# Reshaping a nanobody against a sensory rhodopsin transducer

The starting design is a nanobody of 120 residues that rests its CDR2 and CDR3 loops against a sensory rhodopsin transducer from Thermaceae. Every structure and every effect on binding described here comes from computation, not experiment.

Target sequence: MAETSTKSGAQTWFVPDGYLPARGPEGTYVGHDCVCLLNTTSQEARIWLDIYFEDQDPVEGLEVRLLPKRCLHLRMDKPEMLGGFEMPREVPYALRVRSSVPIVVQYSRLDVTQANMAFLSVMGFPQDEG

Starting nanobody: QVQLQESGGGLVQPGGSLRLSCAASGSSITKYYMGWYRQDPGKGRELVALIYAGVFITYAGSVKGRFTISRDNAKNTVYLEMSSLKPEDTAVYYCNAEKYSYFGDSKHFWGQGTQVTVSS

Predicted starting complex, target first:
Amino acid sequence: MAETSTKSGAQTWFVPDGYLPARGPEGTYVGHDCVCLLNTTSQEARIWLDIYFEDQDPVEGLEVRLLPKRCLHLRMDKPEMLGGFEMPREVPYALRVRSSVPIVVQYSRLDVTQANMAFLSVMGFPQDEG
Amino acid sequence: QVQLQESGGGLVQPGGSLRLSCAASGSSITKYYMGWYRQDPGKGRELVALIYAGVFITYAGSVKGRFTISRDNAKNTVYLEMSSLKPEDTAVYYCNAEKYSYFGDSKHFWGQGTQVTVSS
């Protein structure tokens, strides 16, 4: 019996509603957003983030590596995780996430500028490559 | 709290190699994201290399292909292998342990630094 290849996830994902909120009041929680990446394969995932803005040219090809059978919660307020790129706060953006192997992508945002706080989490939109 | 001690710095000629070591005590390095930073004369500290939870490795563009970060959990030690050294690599190199915060700011613990000088 031949082994069939099992695909988990996709190699290209989109998150159209990116937004790094203001830090908010001093406290335990800090306003941020996060790209969550999951590599269930036996190979290293080479991942590229392409950041698109409403009124300026995109920043493309920010590289992240994710070892086999691992996850990463990539905080967008950490320039060291973005090749030194500092994501501007309070500026709408969108993401295209490309990968050398199939991965799964989730986006989350925590806004603590108001006492009742706002949190969202959404799966990225996968591009079916056939 | 984790305490970090760097070693292995020194004077080396351009094109040479060094290996920096960061010995940790008081806590296991497996509880931290570990990194190397450097401080150029007249500038602030800049990231050189990060190893996250033993599963991710990233490098500053200026050192890619020349520097390698690694960790040995059994020895509670992080390394930076530096090759093809250039005069612009001259700096004090610092080991950093980052306690990740899921919703807040991370806490960073620093070593005292080790001097690397690359000159003819």

Numbering is sequential along each chain and follows no antibody scheme. In CDR3, the backbone of Ser101, Tyr102 and Gly104 hydrogen-bonds to target Arg75, while Glu98 and Asp105 form salt bridges with target Lys78 and Arg23. CDR2 lies against a patch that includes target Leu67, Leu72 and Met81, and framework residue Leu47 leans on target Glu80. Each step mutates the best design so far, called the parent sequence.

## CDR3 and the target's basic residues

Step 1 makes the mutation S101N, at a residue that meets target Arg75 through its backbone. The binder is predicted to show about the same affinity as the parent sequence, which is retained. Asn101 keeps the backbone hydrogen bond, suggesting that the side chain matters little in this exchange.

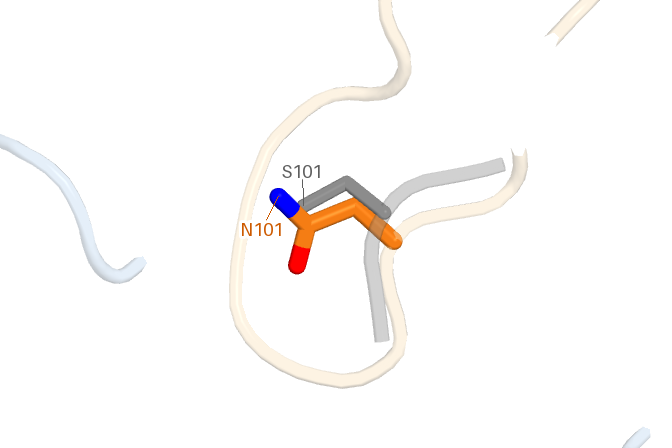
S101N is shown with the old side chain gray and the new one orange; target residues, blue in other close-ups, are too distant to appear. Each close-up shows one of several predicted models, with close polar atoms joined by dashes; the text counts only contacts that most of the models share.

Step 2 is E98Y + Y102S + F103K. Glu98 pairs with target Lys78, Tyr102 lies against target His73, and Phe103 covers target Tyr29 and Leu110. The prediction classes this mutant as strongly affinity-reducing. No reliable binding geometry emerges, so the blame cannot be divided, but removing a salt bridge and two aromatic rings together is plausibly costly.

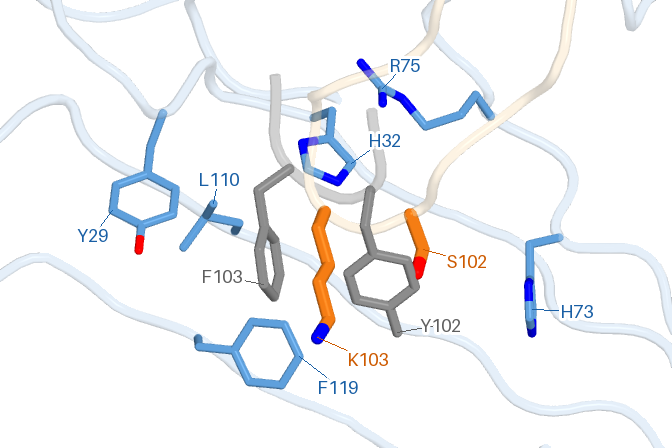
F103K and Y102S are shown with target Tyr29, His73, Arg75 and Leu110.

Step 3 combines L50I + I57S + Y100R. Leu50 touches target Glu80, Ile57 has no steady partner, and Tyr100 rests on target Arg75. This variant is expected to bind less tightly than the parent sequence. Its placement is uncertain, although repulsion between the new Arg100 and target Arg75 is one possible cause.

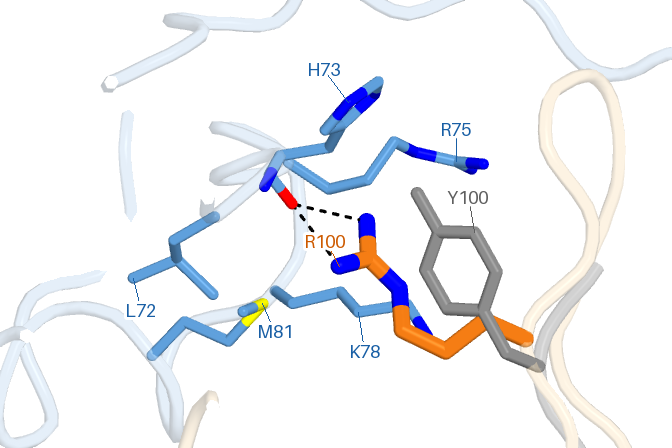
Y100R is shown with target His73, Arg75, Lys78 and Met81.

Step 4, F103W + G104L, alters neighbours whose backbones bond to target Val30 and Arg75, respectively. The modelled result is a loss in affinity, with no dependable structure to inspect. Both side chains grow, so crowding may contribute, as may the loss of glycine's backbone freedom.

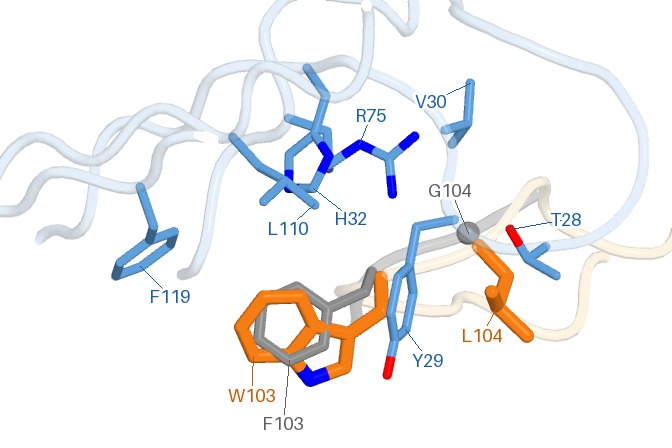
F103W and G104L are shown with target Tyr29, Val30, Arg75 and Leu110.

Step 5, E98D + S106V, changes two partners of target Lys78, one forming a salt bridge and the other a hydrogen bond. The pair is computed to be affinity-reducing. The new contacts are unresolved, but aspartate has a shorter reach and valine has no hydroxyl, so the hold on that lysine probably suffers.

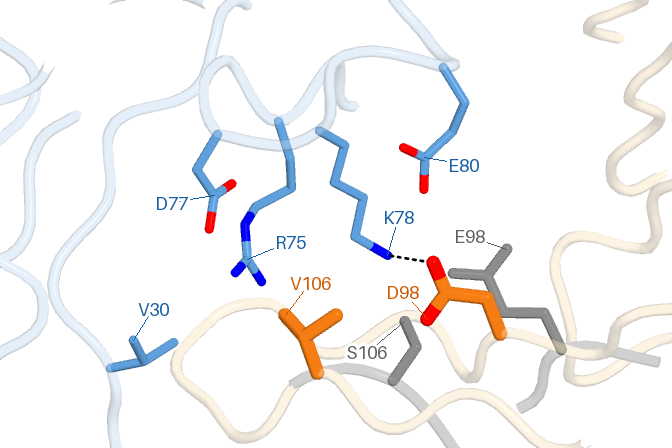
E98D and S106V are shown with target Arg75, Asp77, Lys78 and Glu80.

## The CDR2 turn and the CDR3 tip

Step 6 is V55S + D105Y. Val55 sits against target Leu67 and Arg70, and Asp105 pairs with target Arg23. The variant is predicted to bind less tightly than the parent sequence and settles into no clear pose. Tyrosine cannot supply the salt bridge, a likely cost that cannot be separated from the change in CDR2.

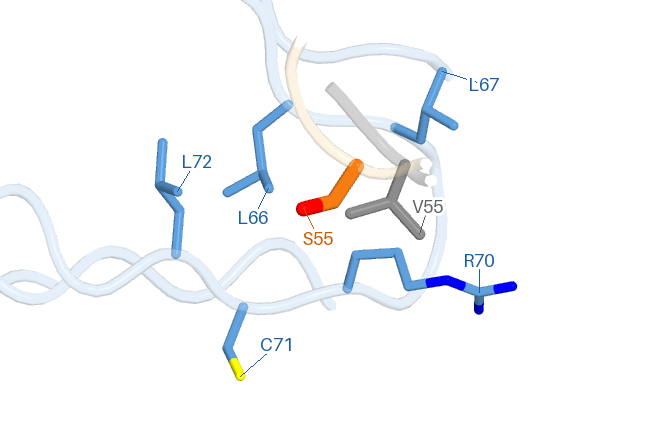
V55S is shown with target Leu66, Leu67, Arg70 and Leu72.

Step 7 introduces V55T + F56M + F103Y. On the target, Val55 meets Leu67 and Arg70, Phe56 meets Arg65 and Leu72, and Phe103 meets Tyr29 and Leu110. Computed affinity is about level with the parent sequence, which stays in place. Thr55 only grazes the surface, Met56 reaches target Met81, and Tyr103 keeps the old contacts while adding target His32. Gains and losses may cancel.

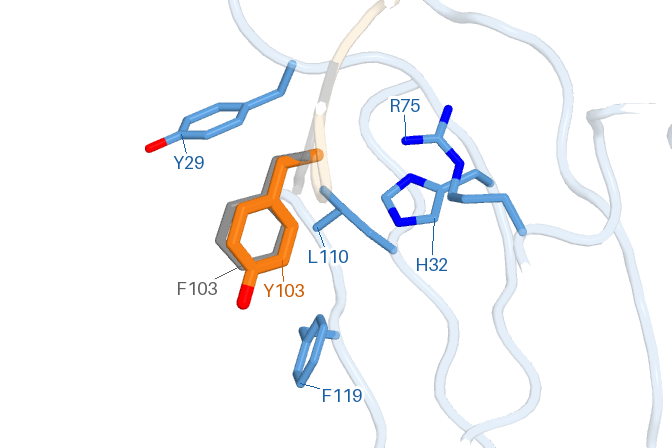
F103Y is shown with target Tyr29, His32 and Leu110.

Step 8 makes the single mutation F56S, replacing the ring that lies on target Arg65 and Leu72. It is predicted to be affinity-enhancing, and the mutant becomes the parent sequence. Ser56 itself makes only glancing contact, but binder Ile57 gains a backbone-to-backbone hydrogen bond with target Arg65, and binder Leu47 reaches target Gly83. A smaller side chain apparently lets the two main chains approach and pair.

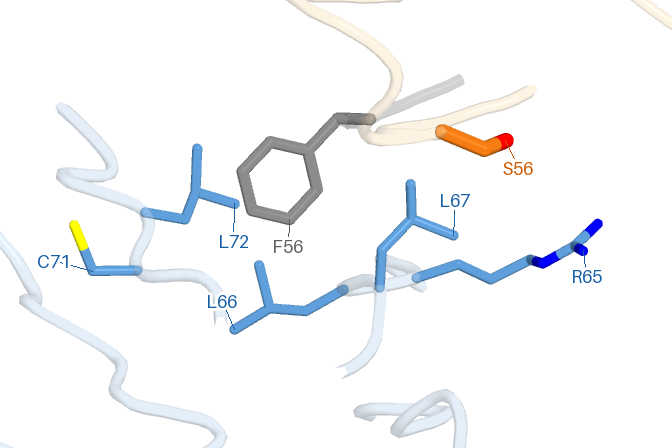
F56S is shown with target Arg65, Leu66, Leu67 and Leu72.

Step 9 is F103P. Phe103 touches target Tyr29 and shares a main-chain hydrogen bond with target Val30. The variant is expected to bind far less tightly than the parent sequence, and the complex cannot be modelled with confidence. Proline lacks an amide hydrogen and restricts the backbone, so it probably disrupts the pairing as well as removing the ring.

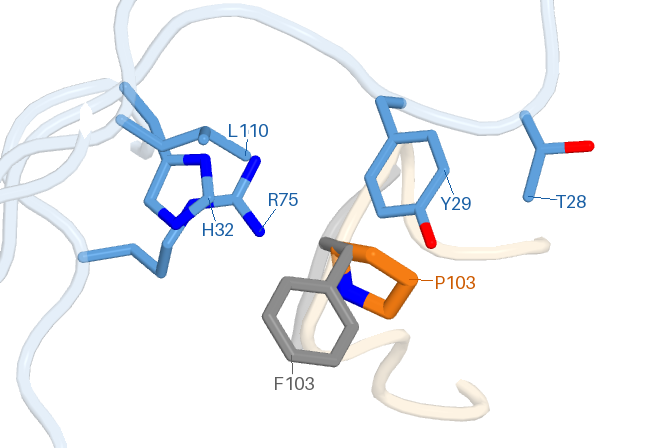
F103P is shown with target Thr28, Tyr29 and His32.

Step 10 combines L50P + Y100H + F103I. Leu50 now touches target Glu80 and Met81, and Phe103 rests on target Tyr29. Tyr100 spans target Arg75, Lys78 and Met81 and bonds to the backbone of target His73. The binder shows a predicted loss in affinity. Ile103 preserves the contacts of its position, but Pro50 has no stable partner, His100 retains only Lys78, and the pairing of binder Ile57 with target Arg65 disappears. New hydrogen bonds from binder Gly54 and Ser56 seem insufficient to compensate.

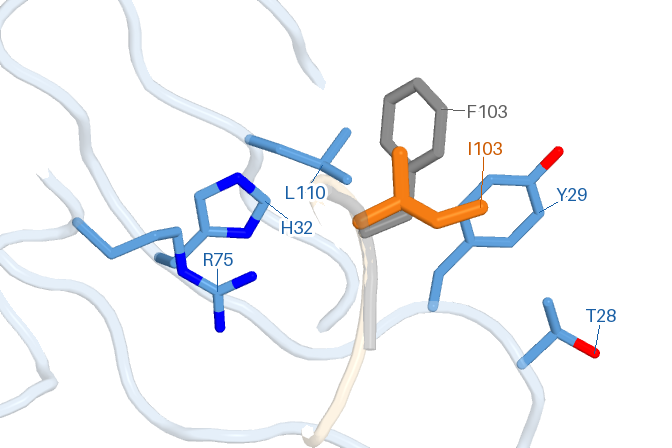
F103I is shown with target Tyr29, His32 and Leu110.

## CDR2 along the target's strands

Step 11 is Y52F + V55G. In the parent sequence Tyr52 has no lasting contact, while Val55 lies against target Leu66 and Arg70. The prediction classes the pair as strongly affinity-enhancing, and both mutations are carried forward.

Phe52 nestles among target Leu72, Leu74 and Met81, while Gly55 hardly meets the target. Binder Ser56 now touches target Leu66 and bonds to the backbone of target Leu67. Some CDR3 polar contacts lapse, including the Glu98 salt bridge. Removing the hydroxyl probably suits the ring to a hydrophobic site, and glycine may let the turn settle closer, but neither mutation is tested alone.

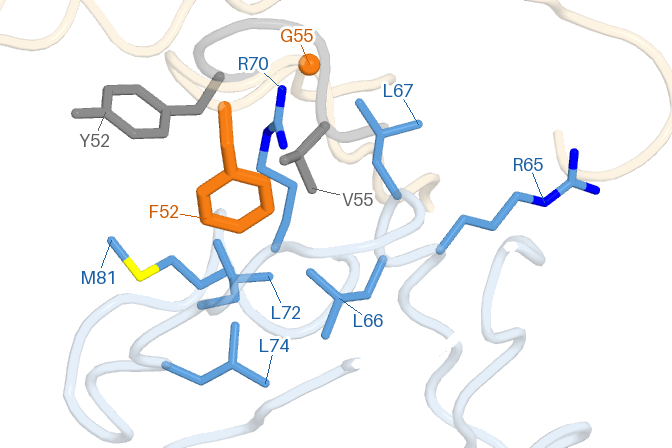
V55G and Y52F are shown with target Leu66, Leu67, Leu72, Leu74 and Met81.

Step 12, T58R, replaces a threonine that touches target Val64 and Met81 and bonds to the backbone of target Glu63. The variant is computed to bind far less tightly than the parent sequence. Arg58 keeps those contacts and adds others, yet binder Leu47 loses target Gly84 and binder Leu50 loses target Met81. A long, charged side chain in this largely nonpolar space may displace its neighbours and be costly to bury.

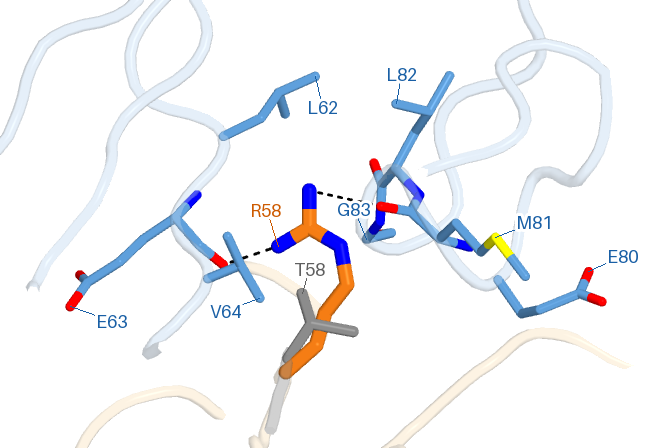
T58R is shown with target Leu62, Glu63, Val64, Met81 and Leu82.

Step 13, G54Q, adds a side chain where glycine only brushes target Leu67 and Arg70. Predicted affinity is roughly on a par with the parent sequence, so glycine stays. Gln54 bonds to the backbone of target Cys71, a gain perhaps offset by the cost of ordering a flexible side chain.

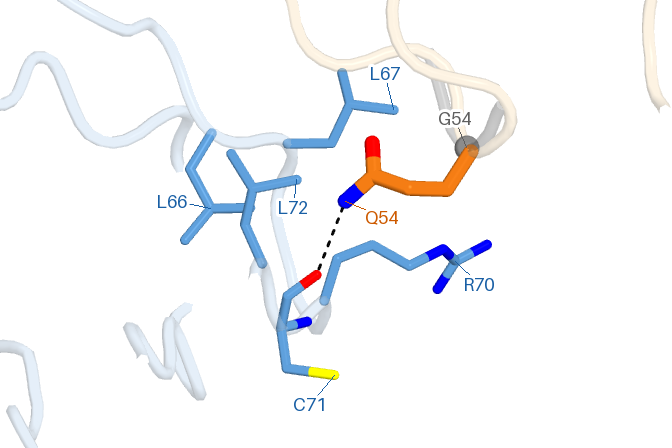
G54Q is shown with target Leu67, Arg70 and Cys71.

## CDR2 and CDR3 together

Step 14 is T58V + Y100F + Y102R. Thr58 contacts target Glu63, Val64 and Met81, Tyr100 spans target Arg75, Lys78 and Met81, and Tyr102 holds target Arg75 through its backbone. The combination is modelled as affinity-enhancing and becomes the parent sequence.

Val58 and Phe100 preserve the earlier packing, though valine gives up the bond to Glu63. Arg102 keeps its backbone bond, adds hydrogen bonds to target His32, His73 and Ser108, and lies against target Cys34 and His73. The salt bridge from binder Glu98 also returns. The arginine network is an attractive explanation, but the three mutations are assessed only together.

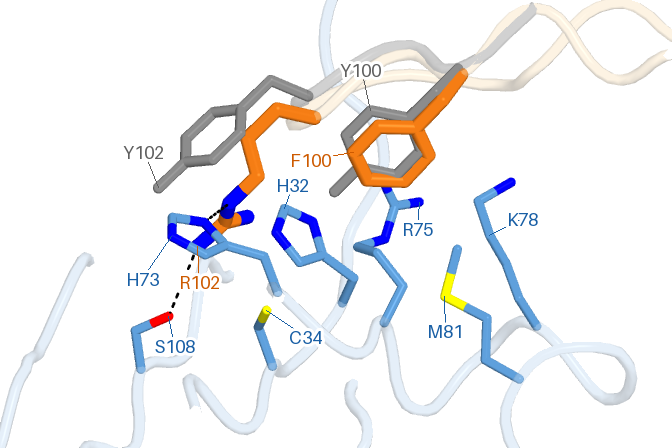
Y102R and Y100F are shown with target His32, Cys34, His73, Arg75, Met81 and Ser108.

Step 15 is S56M + F103Y + S106D. Ser56 fits against target Leu66, Leu67 and Leu72, Phe103 touches target Tyr29 and His32, and Ser106 bonds to target Lys78. This variant is predicted to bind far less tightly than the parent sequence. Asp106 forms salt bridges with target Arg75 and Lys78, but the binder shifts. Met56 trades the serine's contacts for target Val64, Tyr103 leaves target His32, and binder Leu47 and Leu50 lose some packing. Renewed bulk at position 56 is a plausible cause, consistent with step 8, though it is not isolated here.

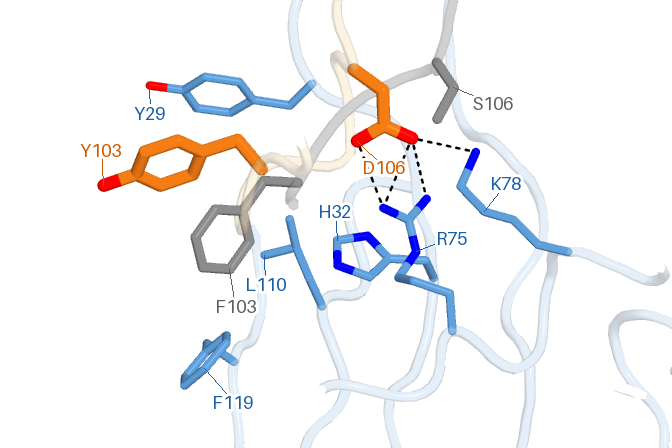
F103Y and S106D are shown with target Tyr29, His32, Arg75 and Lys78.

## The whole interface

The best design is the product of step 14. It carries Y52F + V55G + F56S + T58V + Y100F + Y102R, has a confidently modelled interface, and is predicted to bind far more tightly than the starting nanobody.

Final nanobody: QVQLQESGGGLVQPGGSLRLSCAASGSSITKYYMGWYRQDPGKGRELVALIFAGGSIVYAGSVKGRFTISRDNAKNTVYLEMSSLKPEDTAVYYCNAEKFSRFGDSKHFWGQGTQVTVSS

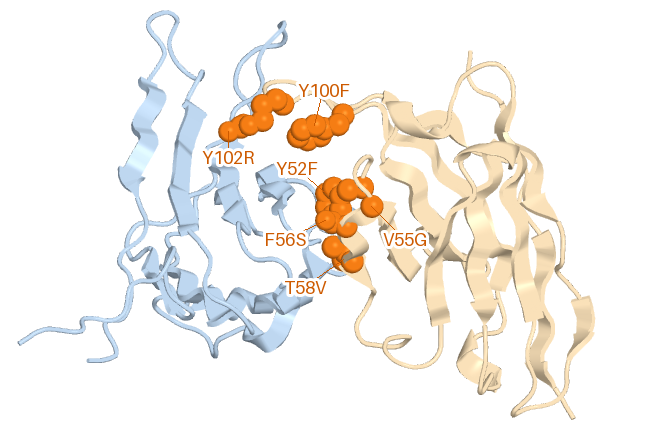
The final complex is shown with the target pale blue, the binder pale orange, and side chains that differ from the start as orange spheres.

In CDR2, the predictions favor a close approach to the target's strands. Small residues at binder positions 55 and 56 accompany backbone pairing between Ile57 and target Arg65. Nonpolar side chains gather around target Met81: Leu50, Phe52, a compact Val58 and, from CDR3, the ring of Phe100.

Elsewhere in CDR3, they favor a backbone able to bond to target Arg75 and Val30, an arginine at 102 reaching target His32, His73 and Ser108, and a phenyl ring at 103 against target Tyr29. Binder Glu98, Asp105 and Ser106 appear worth keeping as partners for target Lys78 and Arg23, although each is changed only in combination.

The clearest things to avoid are proline at 103, arginine at 58 and a bulky ring at 56. Added contacts alone are a poor guide on this surface, where predicted affinity can fall when they come at the expense of neighbouring packing.